Designing an antibody Fv against a transglycosylase SLT domain

How does an antibody grip a surface where acidic, basic and hydrophobic side chains lie close together? Covering nonpolar groups is favorable, but every charge taken out of water needs a suitable partner. This is the problem posed by a patch of helices and loops on our target, a transglycosylase SLT domain-containing protein from Gammaproteobacteria. All structures and binding effects here are computed, and none has been checked by experiment.

Target sequence: MIDLPPNALIERAVEPEMLSKCIDFASKRFDVNKIVIRAIVNVEGGKIGTISKNSNGSYDLGVMQINTIHLKDIRKKYPRVGWRELAFNPCINIAVGTSILSERISESPNYWLGVGSYHSKTPKYRNRYLGKVKKAVATLIAGR

Starting Fv: VH: QVQLQESGPGLVKPSQTLSLTCSFSGFSLSVPLYKVGWIRQPSGKGLEWLAYIVSLDDATYNPSLKSRLTISKDTSKNQVSLKITSVTAADTAVYFCARGYVRYFDYWGQGTLVTVSS VL: DIQMTQSTSSLSASVGDRVTITCRASQRIFNRLAWYQQKPGKAVKLLIYYASRLQSGVPSRFSGSGSGTDYTLTISSLQQEDFATYFCQQGLKRLYTFGQGTKLEIK

A model of the two together, with the target as the first chain:
């Protein structure tokens, strides 16, 4: 159950310097390449305060669009992290999102299968998502 | 097929710089998926991770050795190099390069022995 | 830093035996644990990743188990080619550390 503050519908882009610092921290903490993390941030399209309702009644929160189905497990690891922190704190959101991503990669026999599984375990949606992430990675590499 | 092969000098004198090259095939560091790392094993002893390098990212070093280590890559040649400065007898070991997959090393070279001796 | 301890440095066994090798981490590592096989003059081989996942091409007689700080590698029926040294490795922290190894020898 999400209890929204009065200004919860105001979305804000993460300032580029702050975004880079959040990604750098998460990359080092969870041993995931920062280009992959940034690609997922780009593909998810979330901002500070983005709250997206899913058909199953769950919500996707913040910069990396973290699903509320994860809240119970997140609270076990980080007792002070709830839906508010995930929606409105970009560095907490990116750190938690990267933790989930790292888990999916670590448990998979294939790196890209793990990346796709961040979004969905259903092959059709997983593979479509992976296609978007690969394209974003290619764009980021070309822009260096 | 993923393959890695170490090459090195065999013998190095104390205080000199040890240089190692890892040549690999079956994957590339031009995309940000894999890392190539160096692990060493002194005779009769355990494995010690030294460094790894990732595509488009900074190198990471074992903190206890960081001041003496330099890892670099040549993506076009599929090569990764390691330098260890100011070597002593304690640097005598078999040196392995290995491909990193997230948190694990899924493919290793056969190793190359480097002896530090006068 | 996370220290990995393999309390048994050497183990003798016969072909057909069930063998277990243990590994303990100095703190919880959340299944970020790998097992490796090393034979003299050969490339080191990854056997198990994520504590219990079997690497492609590794025989099914190898299995991994454990959680928290305590992990085991099991060989259900030892074969001639399994005599080697086995290392565990933690992958939680970026300073990757290995156990000192357990040498499995012919009885």
């Amino acid at each position: 159950m999400i209890d929204l503050p009065p200004n919860a519908l105001i979305e804000r882009a993460v300032e580029p310097e702050m975004l880079s610092k959040c990604i750098d921290f998460a990359s080092k903490r969870f041993d995931v390449n920062k280009i992959v993390i940034r690609a997922i941030v780009n593909v998810e399209g979330g901002k500070i305060g983005t709250i997206s309702k899913n058909s199953n009644g769950s919500y996707d929160l913040g910069v990396m669009q973290i699903n509320t189905i994860h809240l119970k497990d997140i609270r076990k690891k980080y007792p002070r992290v709830g839906w508010r922190e995930l929606a409105f704190n970009p560095c907490i959101n990116i750190a938690v999102g990267t933790s989930i991503l790292s888990e999916r990669i670590s448990e998979s026999p294939n790196y890209w299968l793990g990346v796709g599984s961040y979004h969905s375990k259903t092959p059709k949606y997983r593979n479509r998502y992976l296609g978007k992430v690969k394209k974003a990675v290619a764009t980021l590499i070309a822009g260096r | 097929q993923v393959q890695l092969q170490e090459s090195g000098p065999g013998l190095v004198k104390p205080s000199q710089t040890l240089s190692l090259t890892c040549s690999f095939s079956g994957f590339s560091l031009s995309v940000p998926l894999y890392k190539v790392g160096w692990i060493r094993q002194p005779s009769g002893k355990g494995l010690e991770w030294l460094a790894y390098i990732v595509s488009l990212d900074d190198a990471t070093y074992n903190p206890s050795l960081k001041s003496r280590l330099t890892i670099s890559k040549d993506t076009s040649k599929n090569q990764v190099s390691l330098k260890i400065t100011s070597v002593t007898a304690a640097d005598t070991a078999v040196y392995f390069c290995a491909r990193g997959y997230v948190r694990y090393f899924d493919y290793w070279g056969q190793g190359t022995l480097v002896t530090v001796s006068s | 830093d996370i220290q990995m301890t393999q309390s048994t440095s050497s183990l003798s066994a016969s072909v057909g035996d069930r063998v277990t090798i243990t590994c303990r981490a100095s703190q919880r590592i959340f299944n970020r644990l790998a097992w490796y096989q090393q034979k003299p003059g050969k490339a080191v081989k990854l056997l198990i990743y994520y504590a219990s996942r079997l690497q492609s091409g590794v025989p099914s007689r190898f299995s991994g188990s454990g959680s928290g700080t305590d992990y085991t590698l099991t060989i259900s029926s030892l074969q001639q080619e399994d005599f080697a040294t086995y290392f565990c490795q933690q992958g939680l922290k970026r300073l990757y550390t290995f156990g000192q190894g357990t040498k499995l020898e012919i009885k």

Binder residues carry H: for the heavy chain or L: for the light chain, while target residues have no prefix. Numbering is sequential along each chain.

1. Q: The starting design is our first lead, but it has no reliable modeled pose, so its contacts are unknown. What happens with H:Asp57→Leu/H:Tyr101→Phe, in CDR-H2 and CDR-H3? A: The pair is predicted to be deleterious and is dropped. It removes a carboxylate and a hydroxyl, but the variant also lacks a dependable pose, so contacts cannot explain the result.

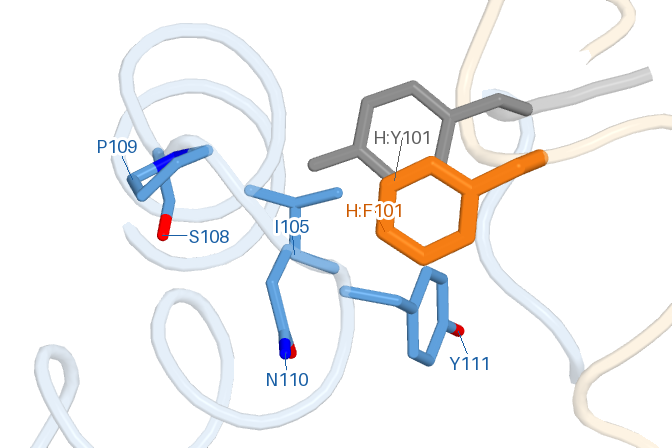
H:Tyr101→Phe is shown with target Ile105, Pro109 and Tyr111, the old side chain gray, the new one orange and the target's residues blue. The close-ups each come from a single predicted structure, whose polar contacts are dashed; only those that persist from model to model count as bonds in the text.

2. Q: How does H:Pro32→Tyr/H:Leu56→Glu/H:Val102→Leu, which alters all three heavy-chain CDRs, compare with the start? A: The prediction is deleterious, and the start remains the current lead. Placement on the target is still uncertain, and the three effects cannot be separated.

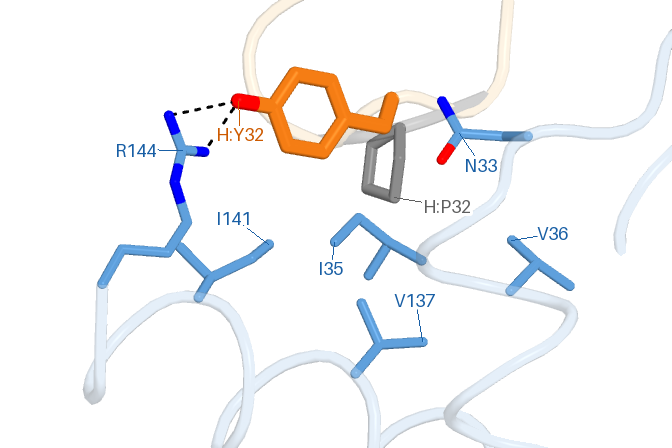
H:Pro32→Tyr appears with target Asn33, Ile35, Val36 and Ile141.

3. Q: What about H:Pro32→Phe/H:Leu56→Asp, putting an aromatic ring in CDR-H1 and a short acid in CDR-H2? A: This too is predicted to be deleterious and is set aside. Losing proline's rigidity or leucine's nonpolar surface might matter, but there is no trustworthy pose to check either idea.

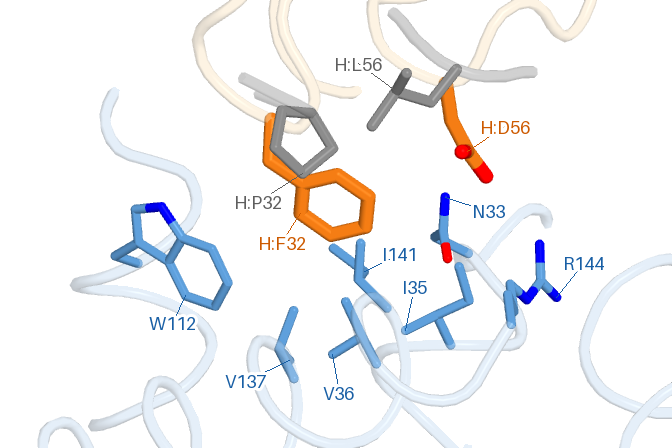
H:Pro32→Phe/H:Leu56→Asp is drawn with target Ile35, Trp112, Ile141 and Arg144, the old binder overlaid on the new pose.

4. Q: H:Ser55→Tyr keeps a hydroxyl in CDR-H2 but mounts it on a large ring. What is the effect? A: A deleterious effect is predicted, so serine stays. The added bulk may be responsible, although the binding geometry remains unresolved.

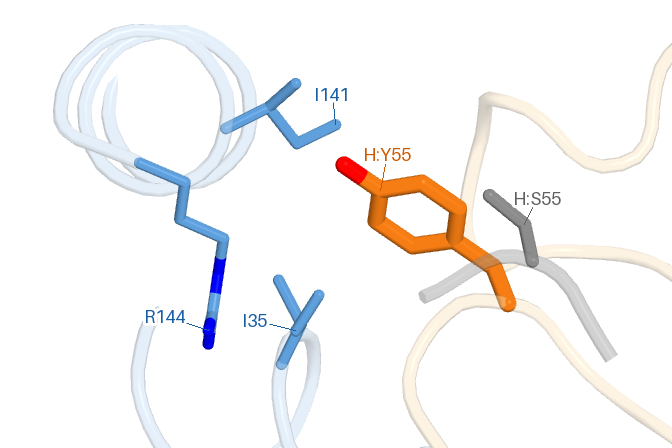
H:Ser55→Tyr is shown with target Ile35, Ile141 and Arg144.

5. Q: H:Leu33→Phe/H:Asp57→Trp brings aromatic side chains into CDR-H1 and CDR-H2. How does it fare? A: The variant is predicted to be deleterious and is not kept. The model again fails to place the antibody with confidence, leaving the cause open.

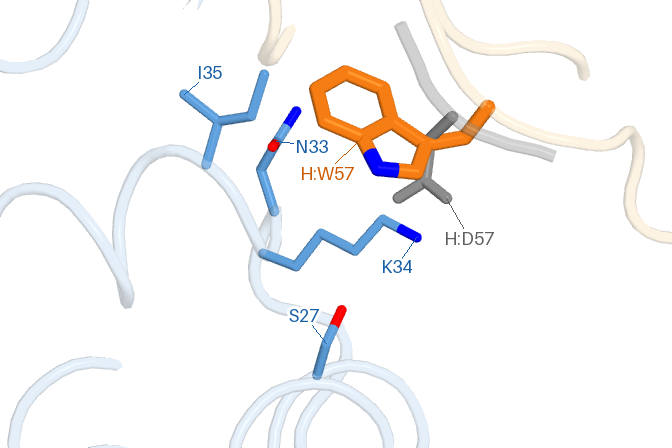
H:Asp57→Trp appears with target Ser27, Asn33, Lys34 and Ile35.

6. Q: H:Arg103→Thr/L:Tyr49→Lys/L:Tyr50→Thr removes a charge from CDR-H3, adds one to the light-chain framework and shrinks a CDR-L2 side chain. What follows? A: Together the mutations are predicted to be deleterious, and the lead is unchanged. No reliable contacts are available to say why.

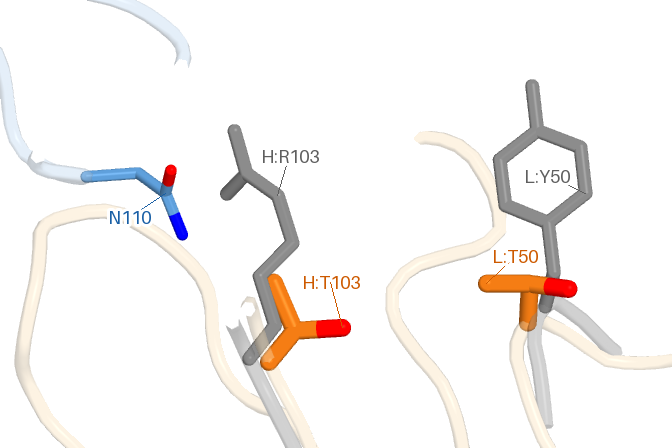
L:Tyr50→Thr/H:Arg103→Thr is drawn with target Asn110, the old binder overlaid on the new pose.

7. Q: What does H:Leu56→Gln, a polar but uncharged replacement in CDR-H2, do alone? A: It is predicted to be deleterious, so leucine is retained. The pose is still uncertain, but the result, alongside the variants containing glutamate and aspartate here, suggests that this position prefers a hydrophobic side chain.

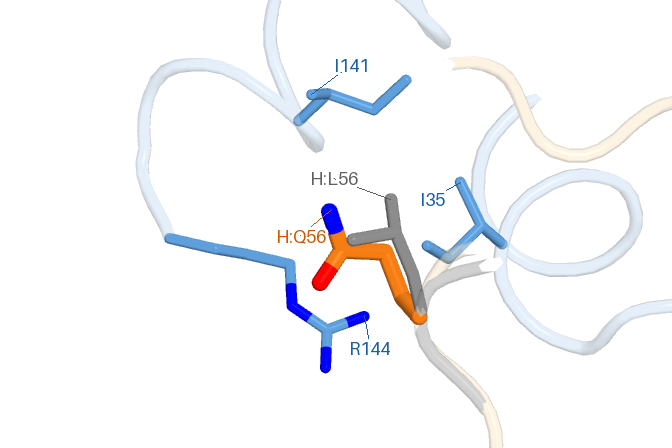
H:Leu56→Gln is shown with target Ile35, Ile141 and Arg144.

8. Q: H:Val31→Asn/H:Leu33→Val makes one CDR-H1 residue polar and shortens another. How does it compare with the start? A: It is predicted to be strongly beneficial and becomes the current lead. A defined pose emerges, with H:Val33 resting against Tyr111 and Trp112, and H:Asn31 grazing Trp112. Compact valine may fit this aromatic patch better than leucine or the phenylalanine of variant 5, but neither mutation is tested alone.

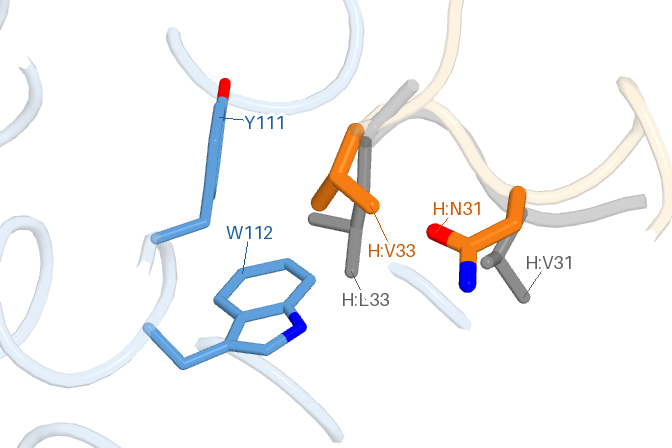
H:Val31→Asn/H:Leu33→Val appears with target Tyr111 and Trp112.

9. Q: In CDR-H2 of the new lead, H:Tyr52 hydrogen-bonds to Asp31, and H:Leu56 lies against Lys34, Ile35 and Arg144. L:Phe30 in CDR-L1 makes no consistent contact. What comes of H:Tyr52→Trp/H:Leu56→Phe/L:Phe30→Asn? A: The prediction is beneficial, and all three are carried forward. H:Phe56 covers Ile35, Ile141 and Arg144, while H:Trp52 only brushes Asp31 and L:Asn30 skims Lys77. H:Asp57 gains a hydrogen bond to Ser27 and contact with Asn33, H:Ser55 now bonds to Asn33 through its backbone instead of its side chain, and L:Arg53 lets go of Ser108. The phenyl ring's reach to hydrophobic Ile141 plausibly helps, though the credit belongs to the set.

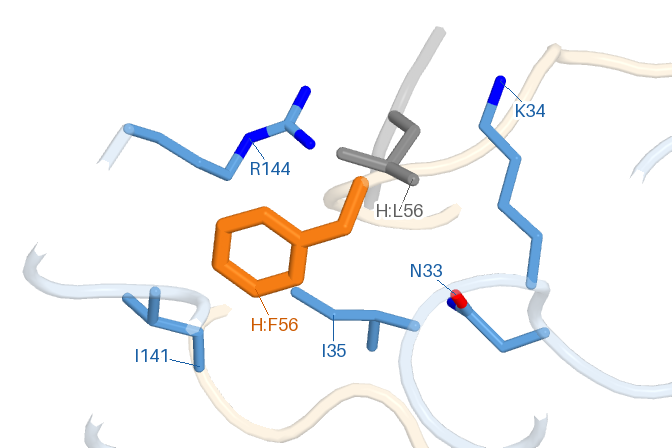
H:Leu56→Phe is drawn with target Lys34, Ile35, Ile141 and Arg144.

10. Q: H:Lys35 in CDR-H1 forms a salt bridge with Asp31, and framework residue L:Tyr49 lightly contacts Ser108 and Pro109. What does H:Lys35→Tyr/L:Tyr49→Trp do? A: A strongly deleterious effect is predicted, and the current lead stands. The complex no longer has a well-defined pose. Depriving Asp31 of a positive partner is a likely cause, although the bulkier tryptophan could contribute.

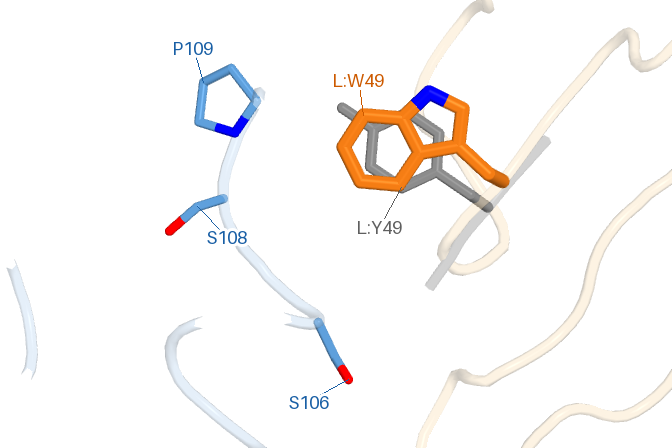
L:Tyr49→Trp is shown with target Ser106, Ser108 and Pro109.

11. Q: L:Lys93 in CDR-L3 sits close to Arg29. How does L:Lys93→Asn change matters? A: The mutation is predicted to be beneficial and joins the lead. L:Asn93 makes only glancing contact with Lys28, Arg29 and Asp31, and neighboring L:Arg94 loses its salt bridge to Asp31. The gain therefore probably comes from relieving repulsion between two positive charges.

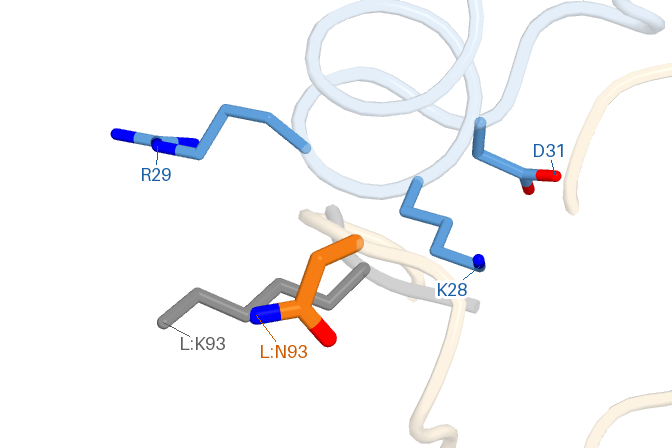
L:Lys93→Asn appears with target Lys28, Arg29 and Asp31.

12. Q: H:Ser30 in CDR-H1 just reaches Ile141, and H:Phe56 lies on Ile35, Ile141 and Arg144. L:Tyr50 hydrogen-bonds to Glu103 and rests on Ser106 and Glu107. What results from H:Ser30→Asp/H:Phe56→Trp/L:Tyr50→Arg? A: The variant is predicted to be strongly deleterious and is discarded. H:Asp30 and H:Trp56 keep the same neighbors, while L:Arg50 trades the Glu103 bond for bonds to the backbone of Ser106 and Glu107. H:Pro32 gains packing against Val36 and Trp112, and H:Asp58 pairs with Lys34. However, H:Arg103 loses its salt bridge to Asp31, and L:Arg53 its bond to Glu107. The losses at Asp31 and Glu103 may outweigh the additions, but no single mutation can be blamed.

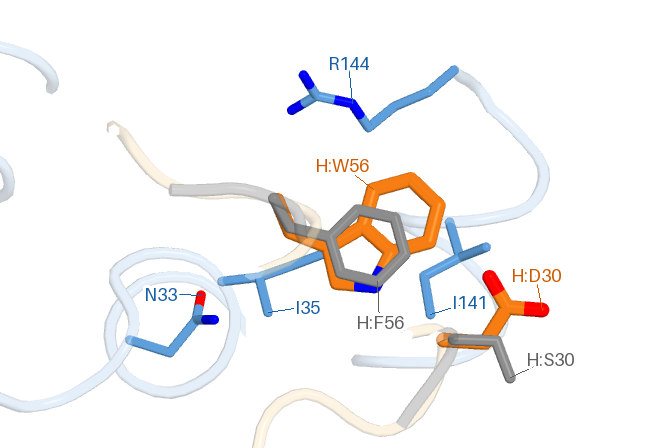
H:Ser30→Asp/H:Phe56→Trp is drawn with target Asn33, Ile35, Ile141 and Arg144.

13. Q: L:Arg53 in CDR-L2 leans on Glu107 and hydrogen-bonds to its backbone. What happens with L:Arg53→Gly? A: The change is predicted to be roughly neutral, and the lead keeps arginine. Glycine makes no lasting contact, while H:Val102 gains packing against Ser106 and L:Tyr49 against Pro109. Either these compensate, or the arginine's contacts are worth little.

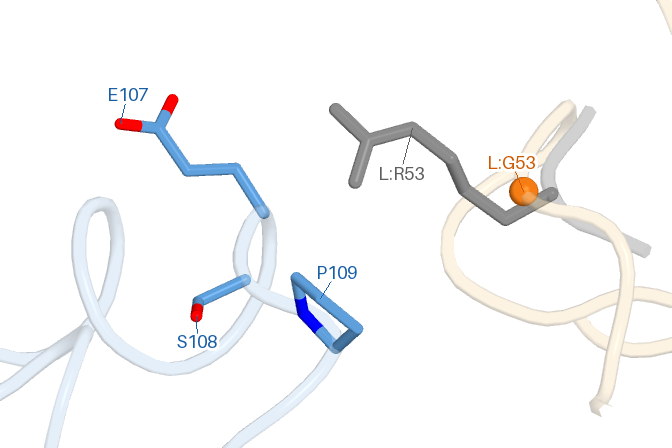
L:Arg53→Gly is shown with target Glu107, Ser108 and Pro109.

14. Q: H:Lys35 pairs with Asp31, while L:Arg94 in CDR-L3 hydrogen-bonds to the side chain and backbone of Ser27 and lies along Lys28 and Asp31. How does H:Lys35→Asn/L:Arg94→Val fare? A: The prediction is strongly deleterious, and neither mutation is kept. As in variant 10, the antibody can no longer be placed reliably. Both variants remove H:Lys35, which suggests that its salt bridge matters, though losing the L:Arg94 contacts may also be costly.

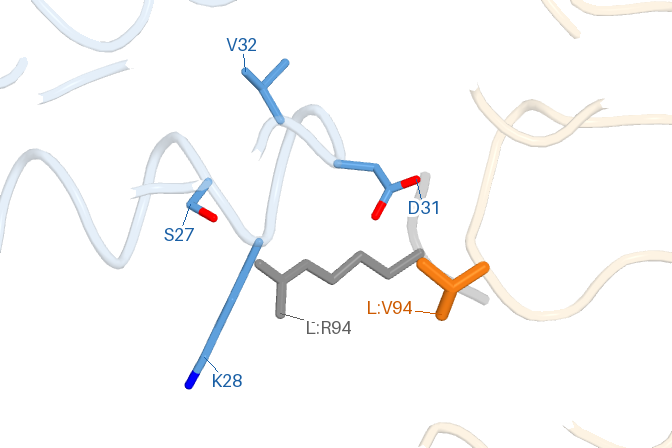
L:Arg94→Val appears with target Ser27, Lys28, Asp31 and Val32.

The best design overall is variant 11, which carries H:Val31→Asn/H:Leu33→Val/H:Tyr52→Trp/H:Leu56→Phe/L:Phe30→Asn/L:Lys93→Asn. It has a confidently modeled interface and is predicted to bind far better than the start.

Final Fv: VH: QVQLQESGPGLVKPSQTLSLTCSFSGFSLSNPVYKVGWIRQPSGKGLEWLAWIVSFDDATYNPSLKSRLTISKDTSKNQVSLKITSVTAADTAVYFCARGYVRYFDYWGQGTLVTVSS VL: DIQMTQSTSSLSASVGDRVTITCRASQRINNRLAWYQQKPGKAVKLLIYYASRLQSGVPSRFSGSGSGTDYTLTISSLQQEDFATYFCQQGLNRLYTFGQGTKLEIK

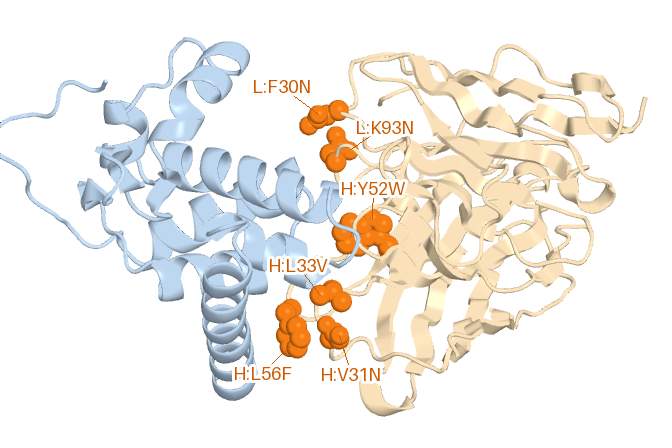
The whole final complex is shown with the target pale blue, the binder pale orange and the side chains that differ from the start as orange spheres.

What does this target want from a binder? The predictions favor positive partners for its acids: H:Lys35 and H:Arg103 at Asp31, supported by a hydrogen bond from L:Tyr96, and L:Arg32 at Glu103, supported in the final model by L:Tyr50 and L:Asn30. Near basic Lys28 and Arg29, they favor neutral or acidic residues, with L:Asn93 alongside and H:Asp58 bridging to Lys28. H:Asp57 and L:Arg94 supply hydrogen bonds to Ser27.

On the nonpolar patches, the favored design places compact H:Val33 against Tyr111 and Trp112, aromatic H:Phe56 over Ile35 and Ile141, and H:Pro32, H:Tyr101 and H:Val102 against Ile35, Tyr111 and Ile105, respectively. The predictions argue against a polar residue at H:56, a positive charge at L:93, and combinations that take H:Lys35 or H:Arg103 away from Asp31. Because most mutations come in groups, many of these single-position preferences remain inferences.